Client: My target is adrenal ferredoxin: MCSEDKITVHFINRDGEKLTAKGKIGDSLLDVVIENNLDIDGFGACEGTLACSTCHLIFEDHIYEKLDAITDEENDMLDLAYGLTDRSRLGCQICLTKSMENMTVRVPDAVADARQSVDVGKNS

My starting design is a 71-residue minibinder: NRRIRRAYWRFMRDKLKPVRKRIRRFLRENFPGGSEEARRRRRRIKRILLRRAMREIEREFRRLLHELQHQ

Backbone model:
């Protein structure tokens, strides 16, 4: 299953560039971004811990309708994202299925998280 | 520093779990209802409370990190 069950996913970056990647069934979309070294600025800053909303992705309607139900933890963080749509989810919580072959997800235009990093050295 | 950022996100995740529970309970008890208006109000209040909690947790992390770096 895992060795031959890769699918292709397309990410539309903020600048409109289409980034094409392959991922294994069961990988999260964050895993796909990391494993393929996709150049999406600031994406997945909290590494899937649900402590940020930087893995926010916008899905096609037919894909979105079939996604697993959103959890309260994901929903809480997603509500903090800019650019929310009716088809928005946090990509670190969405794992690839066969039906997602060749789907396209869009990176929102939202500004980066206001607390992009912890800097312990100096002035706030 | 990548190690510090990862420690921060883990700290935030762990500290947020009980906070989310308390916020959910607070909203259920004080702002009930199934109407669209009620849902919008709860979401608005949730966002405010969660952001404040995250700032407080971040300050706690920075204080702890400072203590470790100056021992």

How does it sit?

Consultant: The structures here are modeled, so every effect on binding is a prediction, not a measurement. On the binder's first helix, Trp9 lies against target loop residues Ala45, Cys46, Ala51 and Cys52, Arg6 pairs with target Glu47, and Arg24 with target Asp72 and Asp76. On its second helix, Lys46 forms salt bridges to target Asp76 and Asp79, while Arg47, Leu50 and Arg51 gather around target Leu80.

Client: The first step is Phe26Trp + Arg47Val + Glu58Asp. Arg47 touches target Asp79 and Leu80, hydrogen-bonding to the former's backbone; Glu58 grazes target Arg115; Phe26 has no steady contact. Does predicted binding go down?

Consultant: No, it goes up, making this the current lead. Val47 loses the hydrogen bond but keeps both neighbors. A compact nonpolar side chain may suit target Leu80, though no mutation earns individual credit.

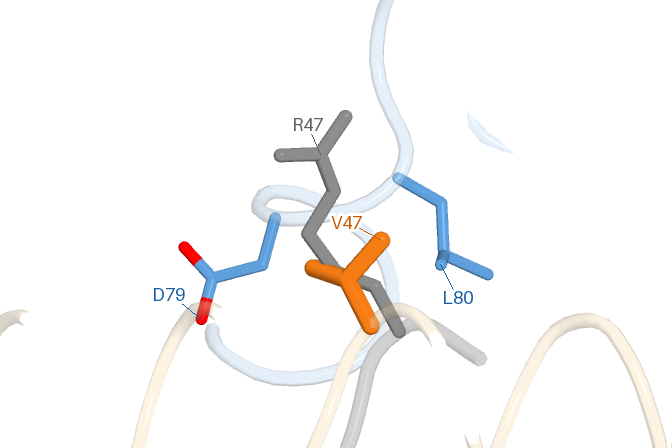
Arg47Val beside target Asp79 and Leu80, with the old side chain gray, the new one orange and target residues blue. Each close-up shows one of several predicted models, with close polar atoms joined by dashes; the text counts only contacts that most of the models share.

Client: Arg13 rests on target Thr49, and Val47 on target Asp79 and Leu80. Does Arg13Glu + Val47Arg hurt binding?

Consultant: Yes, it hurts predicted binding badly, and the lead stays. No reliable pose emerges. Glu13 may be repelled by this acidic target, but the restored arginine clouds that reading.

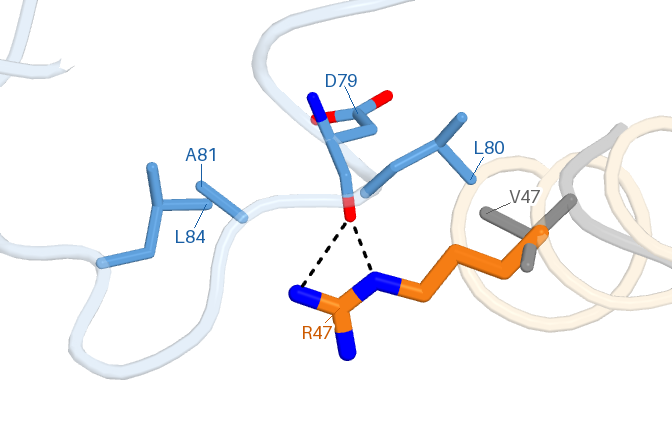
Val47Arg near target Asp79, Leu80, Ala81 and Leu84.

Client: Arg6 pairs with target Glu47, Arg13 touches target Thr49, and Arg24 bridges target Asp72 and Asp76. Is Arg6His + Arg13Leu + Arg24His expected to enhance or reduce affinity?

Consultant: It is expected to reduce it sharply, so it is dropped. The binder cannot be placed with confidence. Histidine, shorter and mostly uncharged, probably cannot replace those salt bridges.

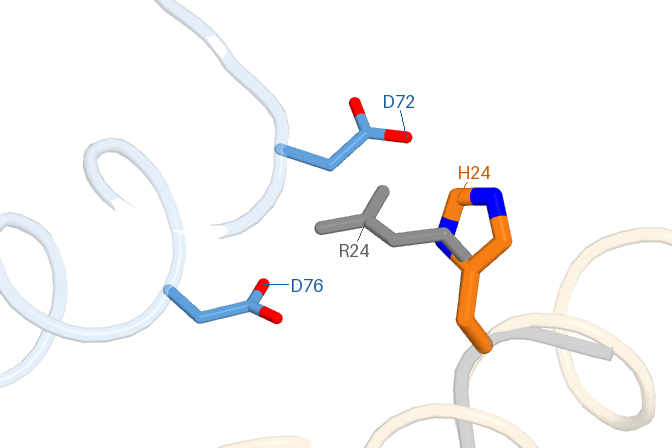
Arg24His laid onto the earlier design's pose, beside target Asp72 and Asp76.

Client: What does Arg13Leu + Val47Ile + Arg51Gln do to affinity? Arg13 meets target Thr49, Val47 meets target Asp79 and Leu80, and Arg51 only brushes that leucine.

Consultant: It reduces predicted affinity, and the lead holds. Leu13 and Ile47 keep the same partners and Gln51 settles against target Leu80, so the contacts don't explain the loss.

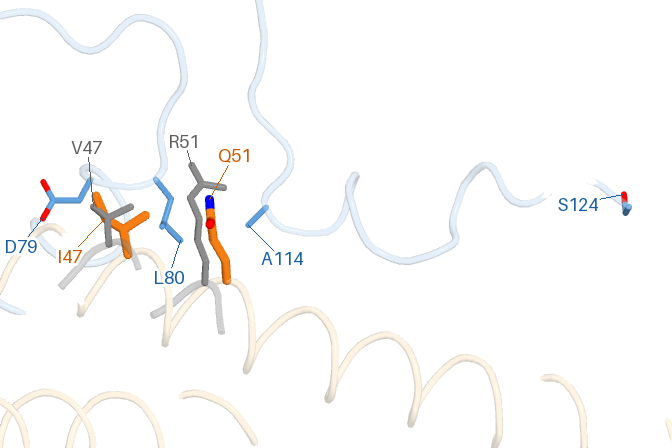
Val47Ile + Arg51Gln near target Asp79, Leu80 and Ala114.

Client: Arg13 leans on target Thr49, and Met54 skims target Ala51, Met77 and Leu80. After Arg13Ala + Met54Ile, does binding go down?

Consultant: No, it is predicted to rise, and this becomes the current lead. Both new residues touch only lightly. However, binder Arg20 trades several contacts with acidic residues for a hydrogen bond to the backbone of target Leu50, and Arg24 gains a salt bridge to target Glu73. The benefit may be indirect.

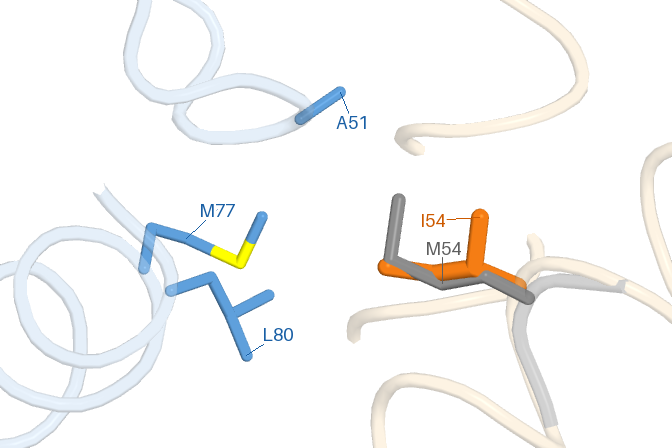
Met54Ile beside target Ala51, Met77 and Leu80.

Client: Does Leu16Ala + Arg20Ile + Arg24Thr hurt binding? Leu16 covers target Ala51 and Met77, Arg20 reaches target Leu50 and Asp76, and Arg24 engages target Asp72, Glu73 and Asp76.

Consultant: Yes, modeled binding suffers severely, and the lead is kept. No trustworthy pose remains, plausibly because two positive charges facing the target's acidic helix disappear along with some nonpolar packing.

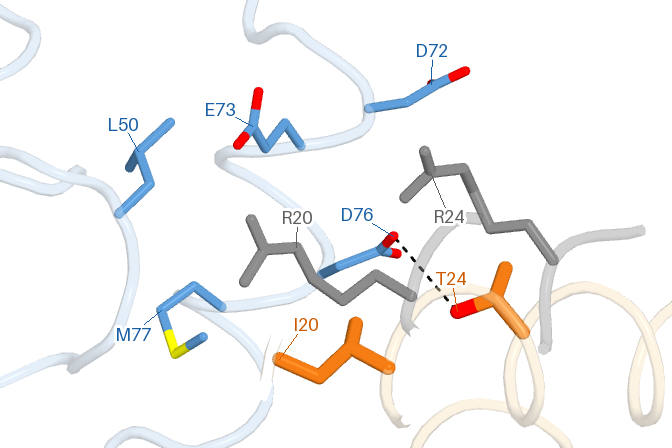
Arg20Ile + Arg24Thr near target Leu50, Asp72, Glu73 and Asp76.

Client: Arg6 pairs with target Glu47, Ala13 grazes target Thr49 and Ala51, and Leu65 has no regular partner. Is Arg6Leu + Ala13His + Leu65Met expected to enhance or reduce affinity?

Consultant: It is expected to reduce it, so it is set aside. The pose shifts and His13 hydrogen-bonds to target Glu73, but Arg24 loses its bridge there and Arg20 its backbone bond. Leu6 cannot form a salt bridge either. Those losses probably outweigh the gains.

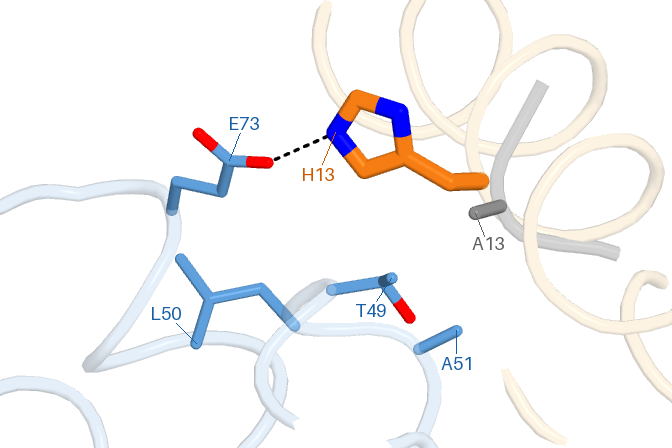
Ala13His beside target Thr49, Leu50, Ala51 and Glu73.

Client: What does Leu16Val + Arg24Ser + Ile54Val do to affinity? Leu16 contacts target Ala51 and Met77, Arg24 bridges target Glu73 and Asp76, and Ile54 brushes target Met77 and Leu80.

Consultant: It greatly reduces computed affinity; the lead stands. All three side chains shrink, the binder shifts, and Ser24 scarcely reaches target Asp76. Binder Lys17 and Arg20 take over the abandoned salt bridges, apparently without making up the loss.

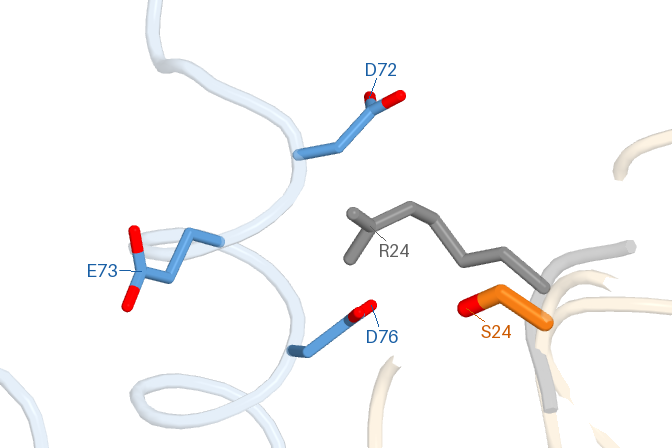
Arg24Ser beside target Asp72, Glu73 and Asp76.

Client: Trp9 lies on target Ala45, Cys46, Ala51 and Cys52, Val47 on target Asp79 and Leu80, and Arg62 skims target Val118 and Val120. After Trp9Tyr + Val47Arg + Arg62Gln, does binding go down?

Consultant: Yes, it is predicted to fall steeply, so nothing carries forward. Tyr9 keeps the same partners and Arg47 adds a salt bridge to target Asp79, but binder Leu16, Arg24 and Lys46 each lose a contact. Tyrosine's smaller ring may cover the loop less well, though its effect isn't isolated.

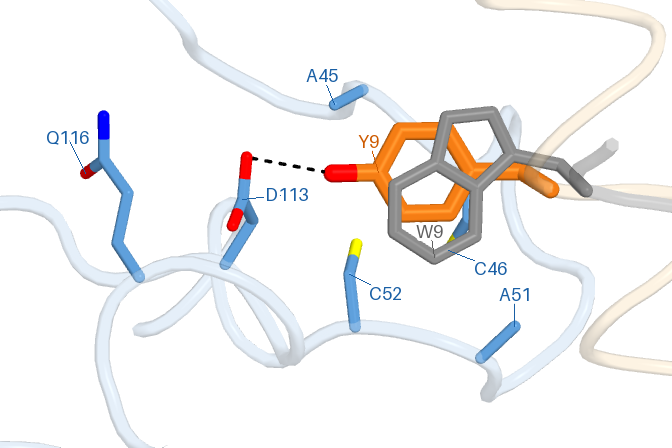
Trp9Tyr against target Ala45, Cys46, Ala51 and Cys52.

Client: Trp9 covers that same loop, and Lys46 bridges target Asp76 and Asp79. Does Trp9Val + Lys46Ser hurt binding?

Consultant: Yes, the predicted damage is large, and the lead remains. There is no dependable pose. Each helix probably loses an anchor: a broad aromatic ring on one, a positive charge on the other.

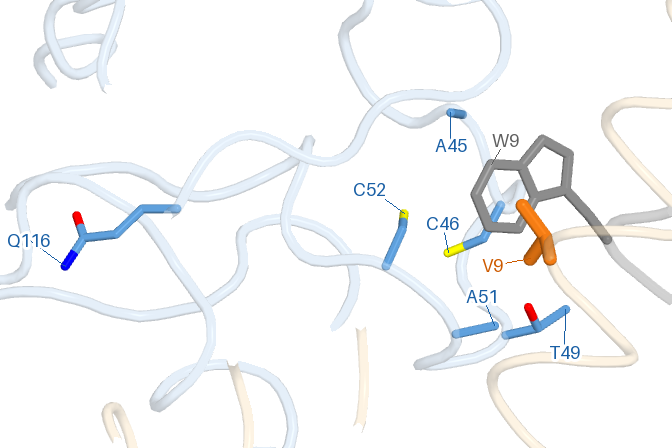
Trp9Val near target Ala45, Cys46, Thr49, Ala51 and Cys52.

Client: Is Ala13Tyr + Arg24Tyr + Arg62His expected to enhance or reduce affinity? Ala13 grazes target Thr49 and Ala51, Arg24 pairs with target Glu73 and Asp76, and Arg62 brushes target Val118 and Val120.

Consultant: It is expected to reduce it heavily, and is discarded. The binder's placement becomes uncertain. Tyrosine cannot supply Arg24's charge, and extra bulk at position 13 may crowd the target's loop.

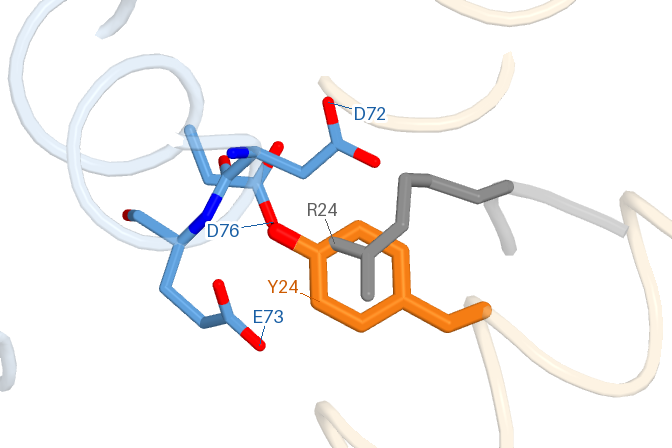
Arg24Tyr beside target Asp72, Glu73 and Asp76.

Client: Arg5 just reaches target Ser117, while Val19 and the binder's loop residue Gly34 have no lasting contacts. What does Arg5Glu + Val19Ile + Gly34Asp do to affinity?

Consultant: It raises predicted affinity and becomes the current lead. None of the new residues holds the target, but the pose shifts: Tyr8 and Trp9 meet target Arg115, and Arg24 adds a bridge to target Asp72. Aromatic rings pack well against arginine, which may help; why the binder moves is unclear.

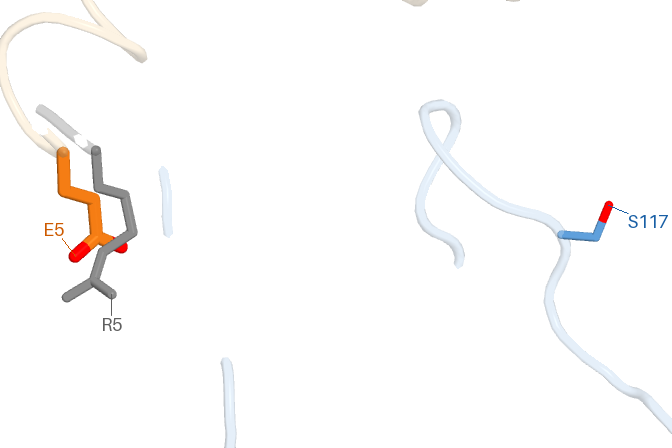
Arg5Glu near target Ser117.

Client: Arg3, Lys17 and Lys21, on the first helix, have no steady target partners. After Arg3Leu + Lys17Gln + Lys21Pro, does binding go down?

Consultant: Yes, modeled binding goes down, and the lead stays. The replacements gain no partners, and Arg24 loses its bridge to target Glu73. Proline may distort the helix, and less positive charge may weaken long-range attraction.

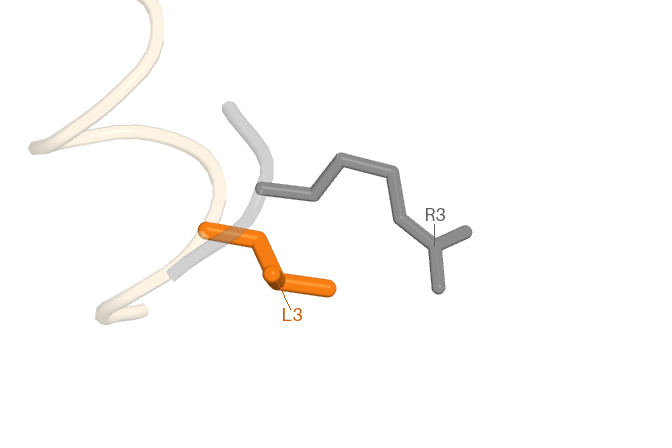
Arg3Leu, with no target residue close enough to draw.

Client: Arg55 hydrogen-bonds to the backbone of target Ala114, while Leu68 and Gln69, near the binder's end, lack stable contacts. Does Arg55Ala + Leu68Ala + Gln69Leu hurt binding?

Consultant: No, predicted binding is essentially unchanged, and the lead is retained. The hydrogen bond goes, and a shift removes the aromatic contacts with target Arg115 and the bridge to target Asp72. The contacts don't explain why this costs so little.

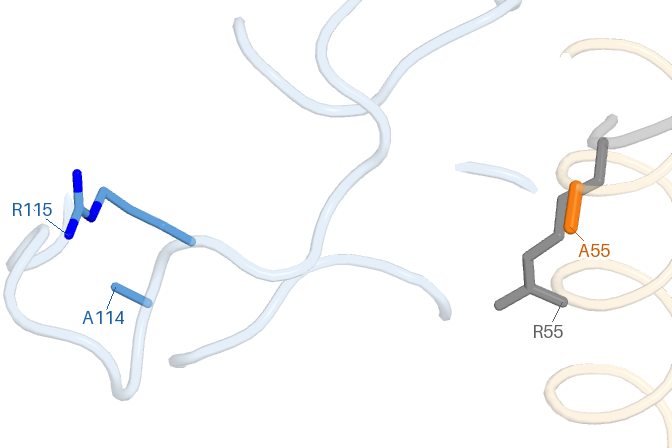
Arg55Ala beside target Ala114 and Arg115.

Client: Glu37 has no regular partner, Val47 rests on target Asp79 and Leu80, and Arg51 skims target Leu80 and Ala114. Is Glu37Ala + Val47Ile + Arg51Leu expected to enhance or reduce affinity?

Consultant: It is expected to reduce it, so it isn't kept. Ile47 and Leu51 both contact target Leu80, yet Leu16 leaves target Met77 and Arg24 loses its bridge to target Glu73. Repacking the second helix may unsettle the first.

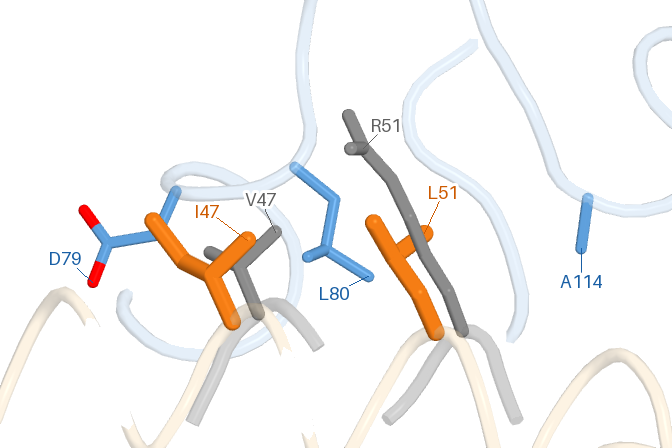
Val47Ile + Arg51Leu near target Asp79, Leu80 and Ala114.

Client: Phe11 and Ile45, one on each binder helix, make no sustained target contact. What does Phe11Tyr + Ile45Leu do to affinity?

Consultant: It leaves predicted affinity about level, and the lead is unchanged. Neither replacement engages the target, which probably explains why these conservative mutations are tolerated.

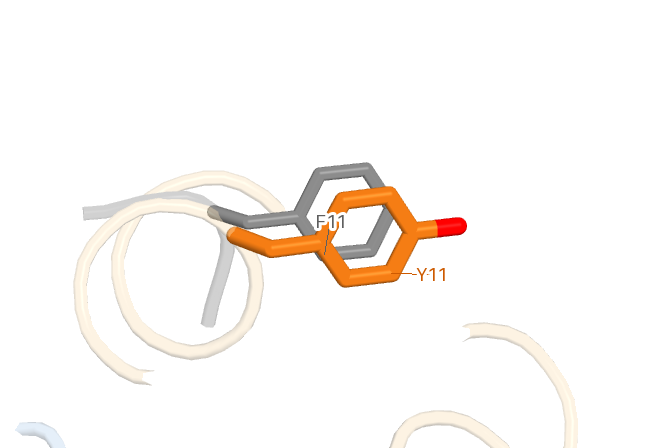
Phe11Tyr, with no target residue near enough to show.

Client: Which design comes out best?

Consultant: The one carrying Arg5Glu + Arg13Ala + Val19Ile + Phe26Trp + Gly34Asp + Arg47Val + Met54Ile + Glu58Asp. It is predicted to bind far better than the start, with a confidently modeled interface.

Its sequence is: NRRIERAYWRFMADKLKPIRKRIRRWLRENFPGDSEEARRRRRRIKVILLRRAIREIDREFRRLLHELQHQ

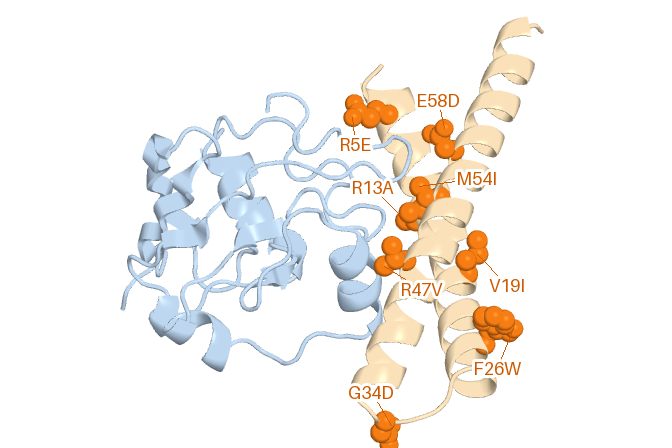
The whole final complex, with the target pale blue, the binder pale orange and side chains that differ from the start as orange spheres.

Client: So what does this target want from a binder?

Consultant: The predictions favor long, positive side chains facing its acidic helix: Arg24 for target Asp72, Glu73 and Asp76, Lys46 for target Asp76 and Asp79, and Arg20 and Arg43 alongside. They also favor tryptophan at binder position 9 against the cysteine-bearing loop, with Arg6 reaching target Glu47.

Nonpolar binder residues Met12, Leu16, Val47 and Leu50 cover target Ala51, Met77 and Leu80. The favored designs keep position 47 compact and position 13 small, and gains can also come from positions with little direct contact.

The predictions argue against replacing Arg24, Trp9 or Lys46, enlarging residues 13 or 47, or putting proline within the first helix. Because every step combines mutations, each of these preferences remains an inference.